The target is a PIN-family toxin component of a toxin-antitoxin system from the Patescibacteria group. Its site is a largely helical surface where hydrophobic side chains lie among charged and polar ones.

Target sequence: MKTRVVFDTNILVSAIAFGGNPKVCLELAHQKQISAFTSKMILLELVRTLHKKFQWPEDEIQNAVHNITTAATVVIPQMKINVITQDPADNIILEAALESRADYIISGDKKHLLPLKTFQHIPIVSATKFLSALD

The binder is a nanobody, and its starting sequence is: EVQLAESGGGLVEPGGSLRLSCAASGRISFLIEVGWGRQAPGKQRELVATIGFGGLTNYVDSVKGRFTISRDNAKNTVYLQMNSLKPEDTAVYYCNAEVITISGDLVESWGQGTQVTVSS

A model of the two together, with the target as the first chain:
């Protein structure tokens, strides 16, 4: 059984734009070594970030979405979660993780997601910690 | 920003077949869910078939077993194969899409429609 994961938006941005351990995690999903899941709301947040914050050209945004949707399965969460009121984007990650029955949430969010340590028995870990756990 | 272009409508005898096509174009980042609705004269528009990015399909009961939806993600195109057509299937058929645009908008678009007439 392959390990099932959800990446937060910042991990996806890091994997695409900067590299490092987030990129290693995404490559494991491309190679089918792990099962990655995402959602329309995560993809929407990714597009908004690349467009508004980083001002990427249209073709680079399209390539990024193609990269992610080739590596990950797109799920449609049936339930809305309002556990984290300070940052609605974090609830979107939790929704995708529940829908996909994720084994891990991979996050760089030191303020909200990582301090939770788990959500409904799903560990929330950094890319570095995730890769260490696979060894 | 998003345009949907339908084709393939026409006049057909009962029991006949038609294949509808819809090409999506414009400033599209991701084509999430696509489908077909129809509207008969004097009736409300009803969504008859949908297909998600991963290929998951849904149909209304009145067309199950007769209609088949498919999509070509590389061409941003959706198809509706309509077999065993009945006079009750006579309607304007509209392409429908849920889209993430390049600018980060989540939008629902409808096409202009194509007439399907099943003569009795």
């Amino acid at each position: 059984m392959k390990t099932r994961v959800v990446f937060d938006t910042n991990i996806l941005v890091s994997a695409i734009a900067f590299g490092g351990n987030p990129k290693v995690c995404l490559e494991l999903a491309h190679q089918k070594q792990i099962s990655a899941f995402t959602s329309k709301m995560i993809l929407l947040e990714l597009v908004r970030t690349l467009h508004k914050k980083f001002q990427w050209p249209e073709d680079e945004i399209q390539n990024a979405v193609h990269n992610i949707t080739t590596a990950a399965t797109v799920v449609i969460p049936q339930m809305k979660i309002n556990v984290i009121t300070q940052d609605p984007a974090d609830n979107i990650i939790l929704e995708a993780a529940l829908e996909s029955r994720a084994d891990y949430i991979i996050s760089g969010d030191k303020k909200h997601l990582l301090p939770l340590k788990t959500f409904q028995h799903i560990p929330i870990v950094s890319a570095t910690k995730f890769l260490s756990a696979l060894d | 920003e998003v345009q949907l272009a339908e084709s393939g409508g026409g006049l057909v005898e009962p029991g006949g077949s038609l294949r509808l096509s819809c090409a999506a174009s414009g400033r599209i980042s991701f084509l999430i869910e696509v489908g077909w609705g129809r509207q008969a004269p004097g009736k409300q528009r009803e969504l008859v078939a949908t297909i998600g990015f991963g290929g998951l399909t849904n149909y209304v009961d009145s067309v199950k077993g007769r209609f088949t939806i498919s999509r070509d993600n590389a061409k941003n195109t959706v198809y509706l194969q309509m077999n065993s057509l009945k006079p009750e299937d006579t309607a304007v058929y509209y392409c429908n899409a849920e889209v993430i645009t390049i600018s980060g908008d989540l939008v629902e678009s409808w096409g202009q429609g194509t007439q399907v007439t099943v003569s009795s």

Residues are numbered sequentially along each chain, without an antibody numbering scheme. All structures and binding effects described here are computed, not measured. Each design mutates the best design so far, initially the starting nanobody, and is compared with it.

The first design combines I28T, F53Y, S103Y and L106E. Ile28 in CDR1 makes a backbone hydrogen bond to the target's Gln62, Phe53 in CDR2 meets its Thr69, and Ser103 and Leu106 in CDR3 touch its His51 and Leu44. The predicted effect is strongly negative, and no reliable binding arrangement emerges. A charge beside Leu44 may be costly, but the four mutations cannot be separated.

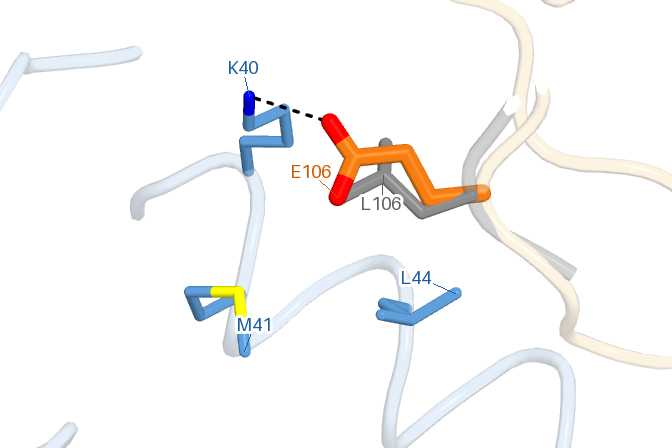
L106E near the target's Lys40, Met41 and Leu44, with the old side chain gray, the new one orange and target residues blue. The close-ups each come from a single predicted structure, whose polar contacts are dashed; the text counts only contacts that most of the models share.

G104I replaces the CDR3 glycine whose backbone hydrogen-bonds to the target's Arg48. Here the predicted effect is sharply negative, leaving the nanobody's placement uncertain. Glycine permits backbone angles that isoleucine resists, and the loop may need that freedom or simply lack room.

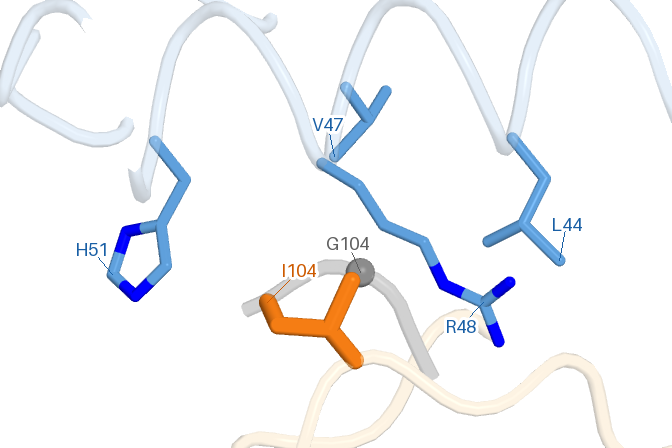
G104I with the target's Leu44, Val47, Arg48 and His51.

The next design carries R27D, S29Y, I102F and D105E. In CDR1, Arg27 forms a salt bridge with the target's Glu58 and Ser29 rests against its Val47. In CDR3, Ile102 contacts the target's Glu58, Ile61 and Gln62, while Asp105 grazes its Leu44. Together they have a large negative predicted effect, with no dependable model of the complex. Charge reversal opposite Glu58 and crowding by tyrosine are both plausible causes.

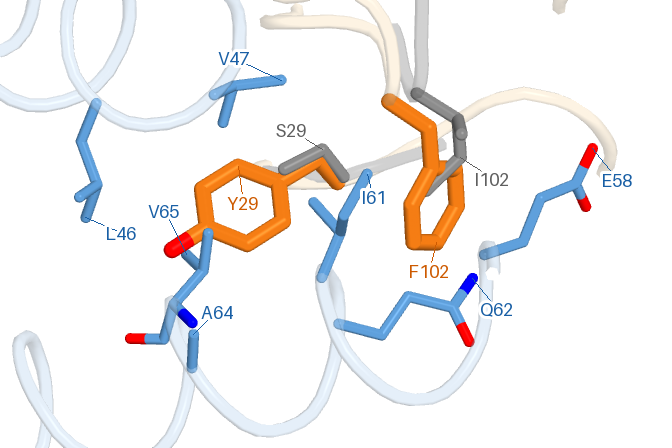
S29Y and I102F, overlaid on the earlier pose, among target residues including Val47, Glu58, Ile61 and Gln62.

L106V shortens the side chain that lies against the target's Leu44. The predicted effect is strongly negative, and the binding geometry becomes uncertain. Valine is also hydrophobic, so leucine's reach or shape probably matters.

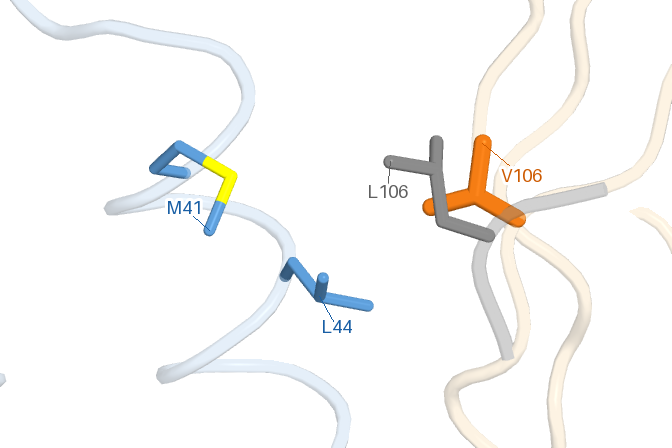
L106V beside the target's Met41 and Leu44.

L106P puts proline in place of the same leucine, again opposite the target's Leu44. This too has a large negative predicted effect and yields no trustworthy complex. Proline constrains the backbone, but it also shares valine's shorter reach, which could account for both results.

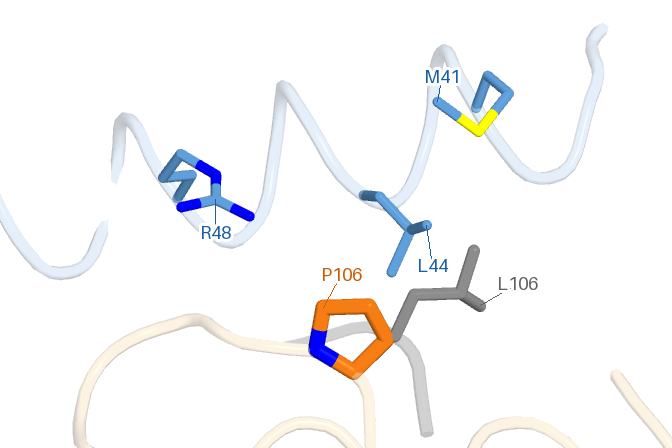
L106P with the target's Met41, Leu44 and Arg48.

I28T, F30N, I100T and S103W come together in the following design. Ile28 and Ser103 contact the target's Gln62 and His51. Phe30 in CDR1 covers its Leu43, Val65 and Thr69, and Ile100 in CDR3 covers its Leu43, Leu44 and Val47. The predicted effect is heavily negative, and the nanobody cannot be placed reliably. Smaller, polar residues at 30 and 100 would suit this hydrophobic patch poorly, though neither is tested alone.

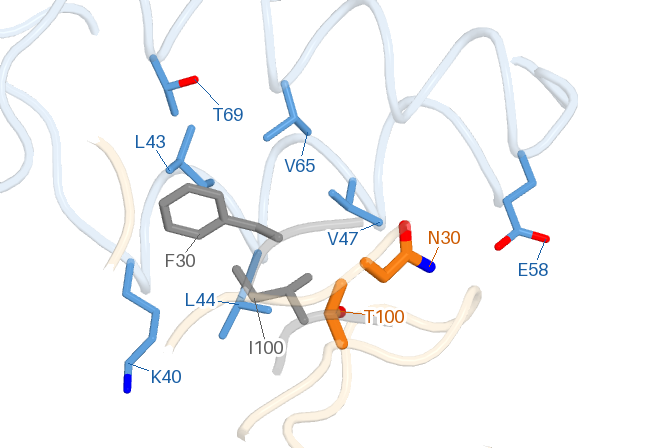
I100T and F30N near target residues including Leu43, Leu44, Val47, Val65 and Thr69.

I32V trims one carbon from a CDR1 residue that leans against the target's Lys40. The predicted effect is positive, and this becomes the best design so far. Val32 keeps the same contact, so the reason is unclear, though a smaller side chain may accommodate the lysine more easily.

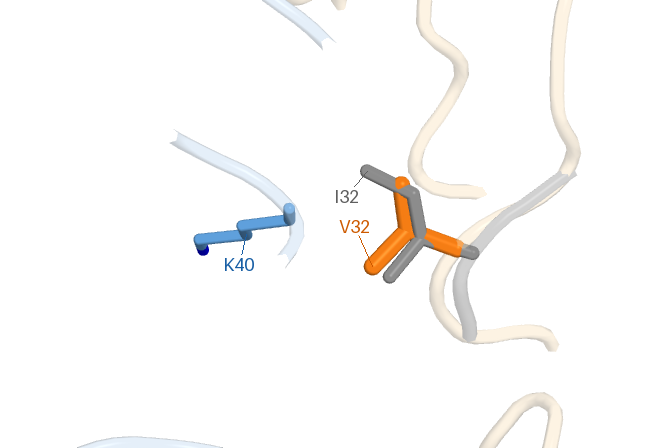
I32V beside the target's Lys40.

With Val32 in place, the next design adds S29A, S103R, D105T and E108N. Ser29 and Ser103 touch the target's Val47 and His51, Asp105 brushes its Leu44, and Glu108 in CDR3 has no consistent partner. A large positive effect is predicted, and all four are carried forward. Ala29, Arg103 and Thr105 keep their predecessors' partners, and Asn108 still has none. Alanine may suit the nonpolar valine better than serine does, but the contacts do not explain the gain or assign it to one mutation.

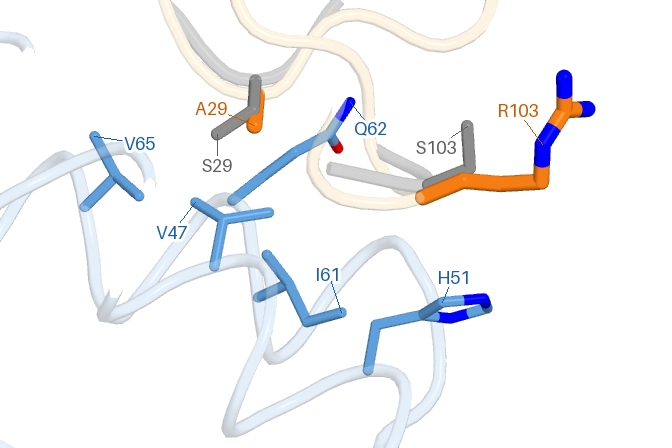
S29A and S103R with the target's Val47, His51, Ile61, Gln62 and Val65.

I102F, now alone, places an aromatic ring where isoleucine meets the target's Glu58, Ile61 and Gln62. Its predicted effect is negative. Phe102 retains those partners, but the nanobody's Ile28 loses its backbone hydrogen bond to Gln62. The ring may disturb the shared contact with that glutamine.

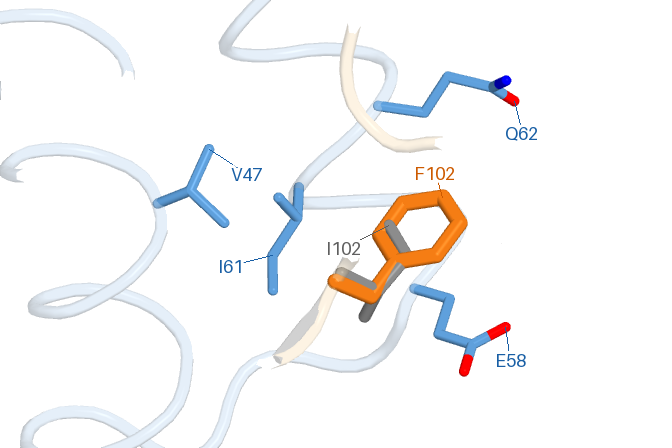
I102F among the target's Val47, Glu58, Ile61 and Gln62.

Another design alters CDR3 with E98D, I100T, I102S and T105N. Glu98 forms a salt bridge with the target's Lys40, Ile100 and Ile102 cover the surface from its Leu43 to its Gln62, and Thr105 skims its Leu44. For this combination the predicted effect is strongly negative, without a credible binding geometry. Losing both isoleucines probably removes much hydrophobic contact, and the shorter aspartate may not reach the lysine.

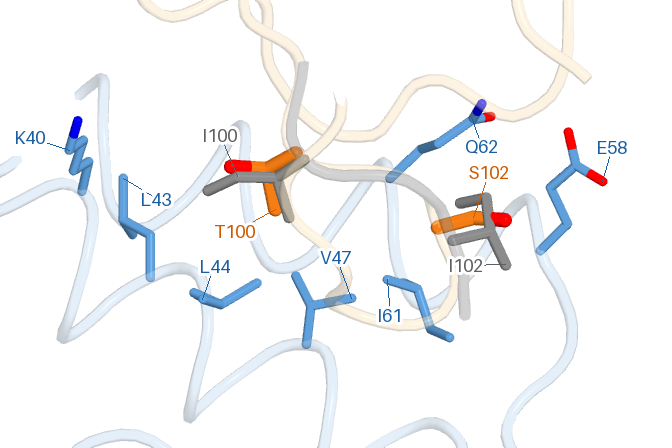
I100T and I102S, overlaid on the earlier pose, near target residues including Leu43, Leu44, Val47 and Ile61.

R27H, A29M, F53T and G104F span all three CDRs. Arg27 pairs with the target's Glu58, Ala29 touches its Val47, Phe53 now meets both its Thr69 and Val74, and Gly104 hydrogen-bonds to its Arg48. The predicted effect is negative by a wide margin, and the complex is poorly defined. Replacing Gly104 could suffice, as it did with isoleucine, but a weakened salt bridge, added bulk at 29 or the missing ring at 53 may contribute.

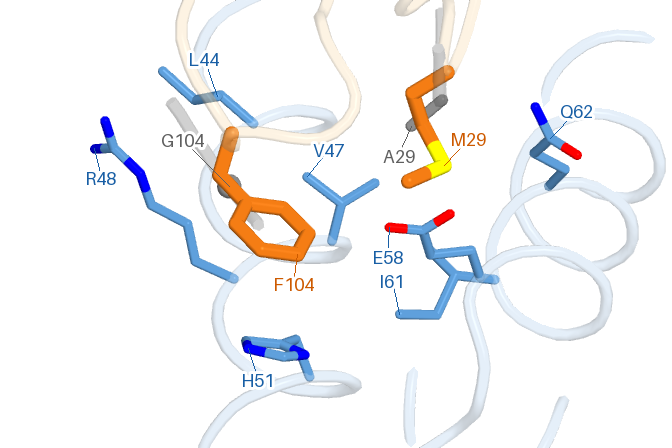
G104F and A29M near target residues including Val47, Arg48, His51 and Gln62.

L56I changes a CDR2 residue with no lasting target contact. The predicted effect is essentially neutral, and leucine is kept. Ile56 also finds no partner, which probably explains the indifference.

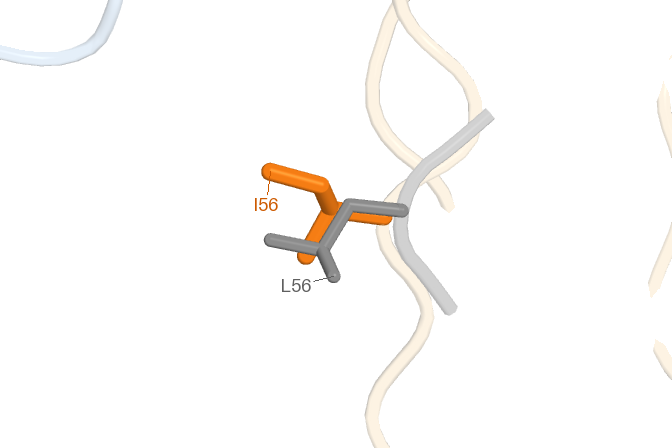
L56I, with no target residue close enough to be drawn.

I100L swaps isoleucine for its isomer against the target's Leu43, Leu44 and Val47. The predicted effect proves strongly negative. Leu100 reaches the same residues, but the nanobody's Ala29 loses contact with Val47. Moving the branch point may upset the fit of CDR1 and CDR3 around that valine.

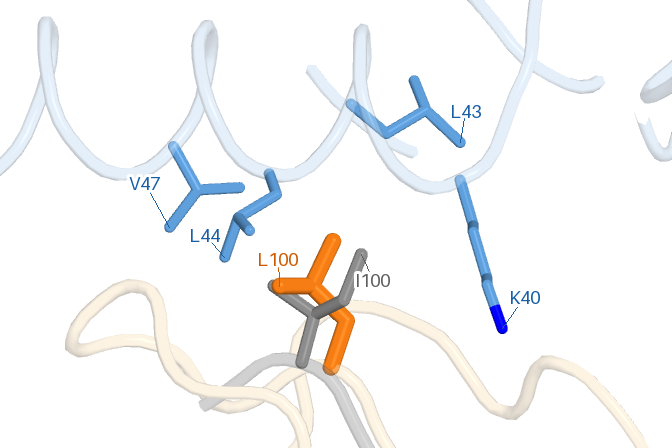
I100L with the target's Lys40, Leu43, Leu44 and Val47.

A29Q lengthens the residue that sits against the target's Val47. A large negative effect is predicted, with no settled placement for the nanobody. Space is probably tight here: serine and alanine fit, whereas every design with glutamine, methionine or tyrosine fares badly, although only glutamine is tested alone.

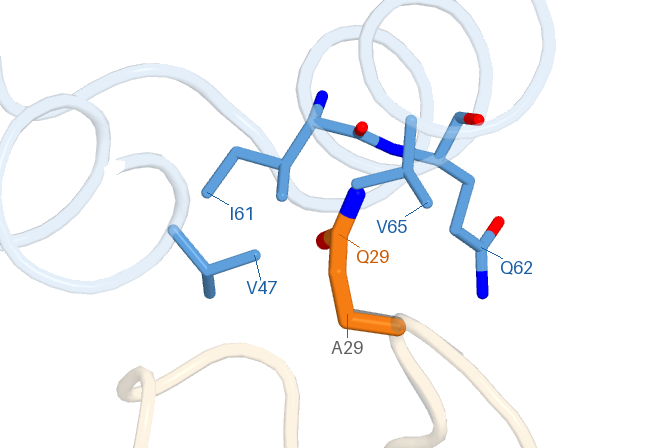
A29Q, overlaid on the earlier pose, with the target's Val47, Ile61, Gln62 and Val65.

A further design joins G52S, F53Y, I102F and T105E. Gly52 in CDR2 has no regular partner, Phe53 contacts the target's Thr69 and Val74, Ile102 meets its Glu58, Ile61 and Gln62, and Thr105 grazes its Leu44. Overall the predicted effect is neutral, and none is retained. Ser52 lightly touches the target's Ile76 and the other three keep their partners, while the hydrogen bond from the nanobody's Ile28 to Gln62 disappears again. Since I102F alone is unfavorable, the accompanying mutations may offset its cost.

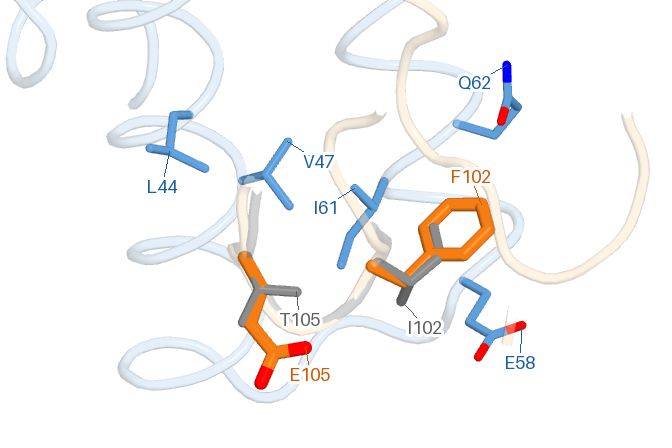
I102F and T105E with the target's Leu44, Val47, Glu58, Ile61 and Gln62.

The best design overall carries S29A, I32V, S103R, D105T and E108N. Its predicted binding is far better than the starting nanobody's, and its interface is modelled with confidence.

Final sequence: EVQLAESGGGLVEPGGSLRLSCAASGRIAFLVEVGWGRQAPGKQRELVATIGFGGLTNYVDSVKGRFTISRDNAKNTVYLQMNSLKPEDTAVYYCNAEVITIRGTLVNSWGQGTQVTVSS

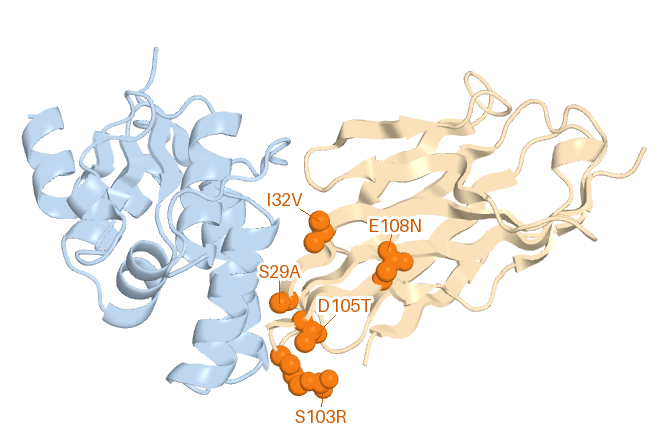
The final complex, with the target pale blue, the nanobody pale orange and the side chains that differ from the start as orange spheres.

The predictions favor a binder that covers the target's Leu43, Leu44, Val47, Ile61 and Val65 with closely fitted hydrophobic side chains. Shape appears to matter as much as hydrophobicity: the nanobody does best with isoleucine at 100 and 102, leucine at 106, a small residue at 29 and valine at 32. Phe30 and Phe53 complete the modelled cover, though neither is tested alone.

Around this patch, the favored design pairs its Arg27 and Glu98 with the target's Glu58 and Lys40, and rests Arg103 against the target's His51. Backbone hydrogen bonds link its Ile28 and Gly104 to the target's Gln62 and Arg48. Position 56 tolerates a conservative swap. The predictions argue against replacing Gly104 with a bulky residue, enlarging residue 29, shortening Leu106, or making the hydrophobic center polar.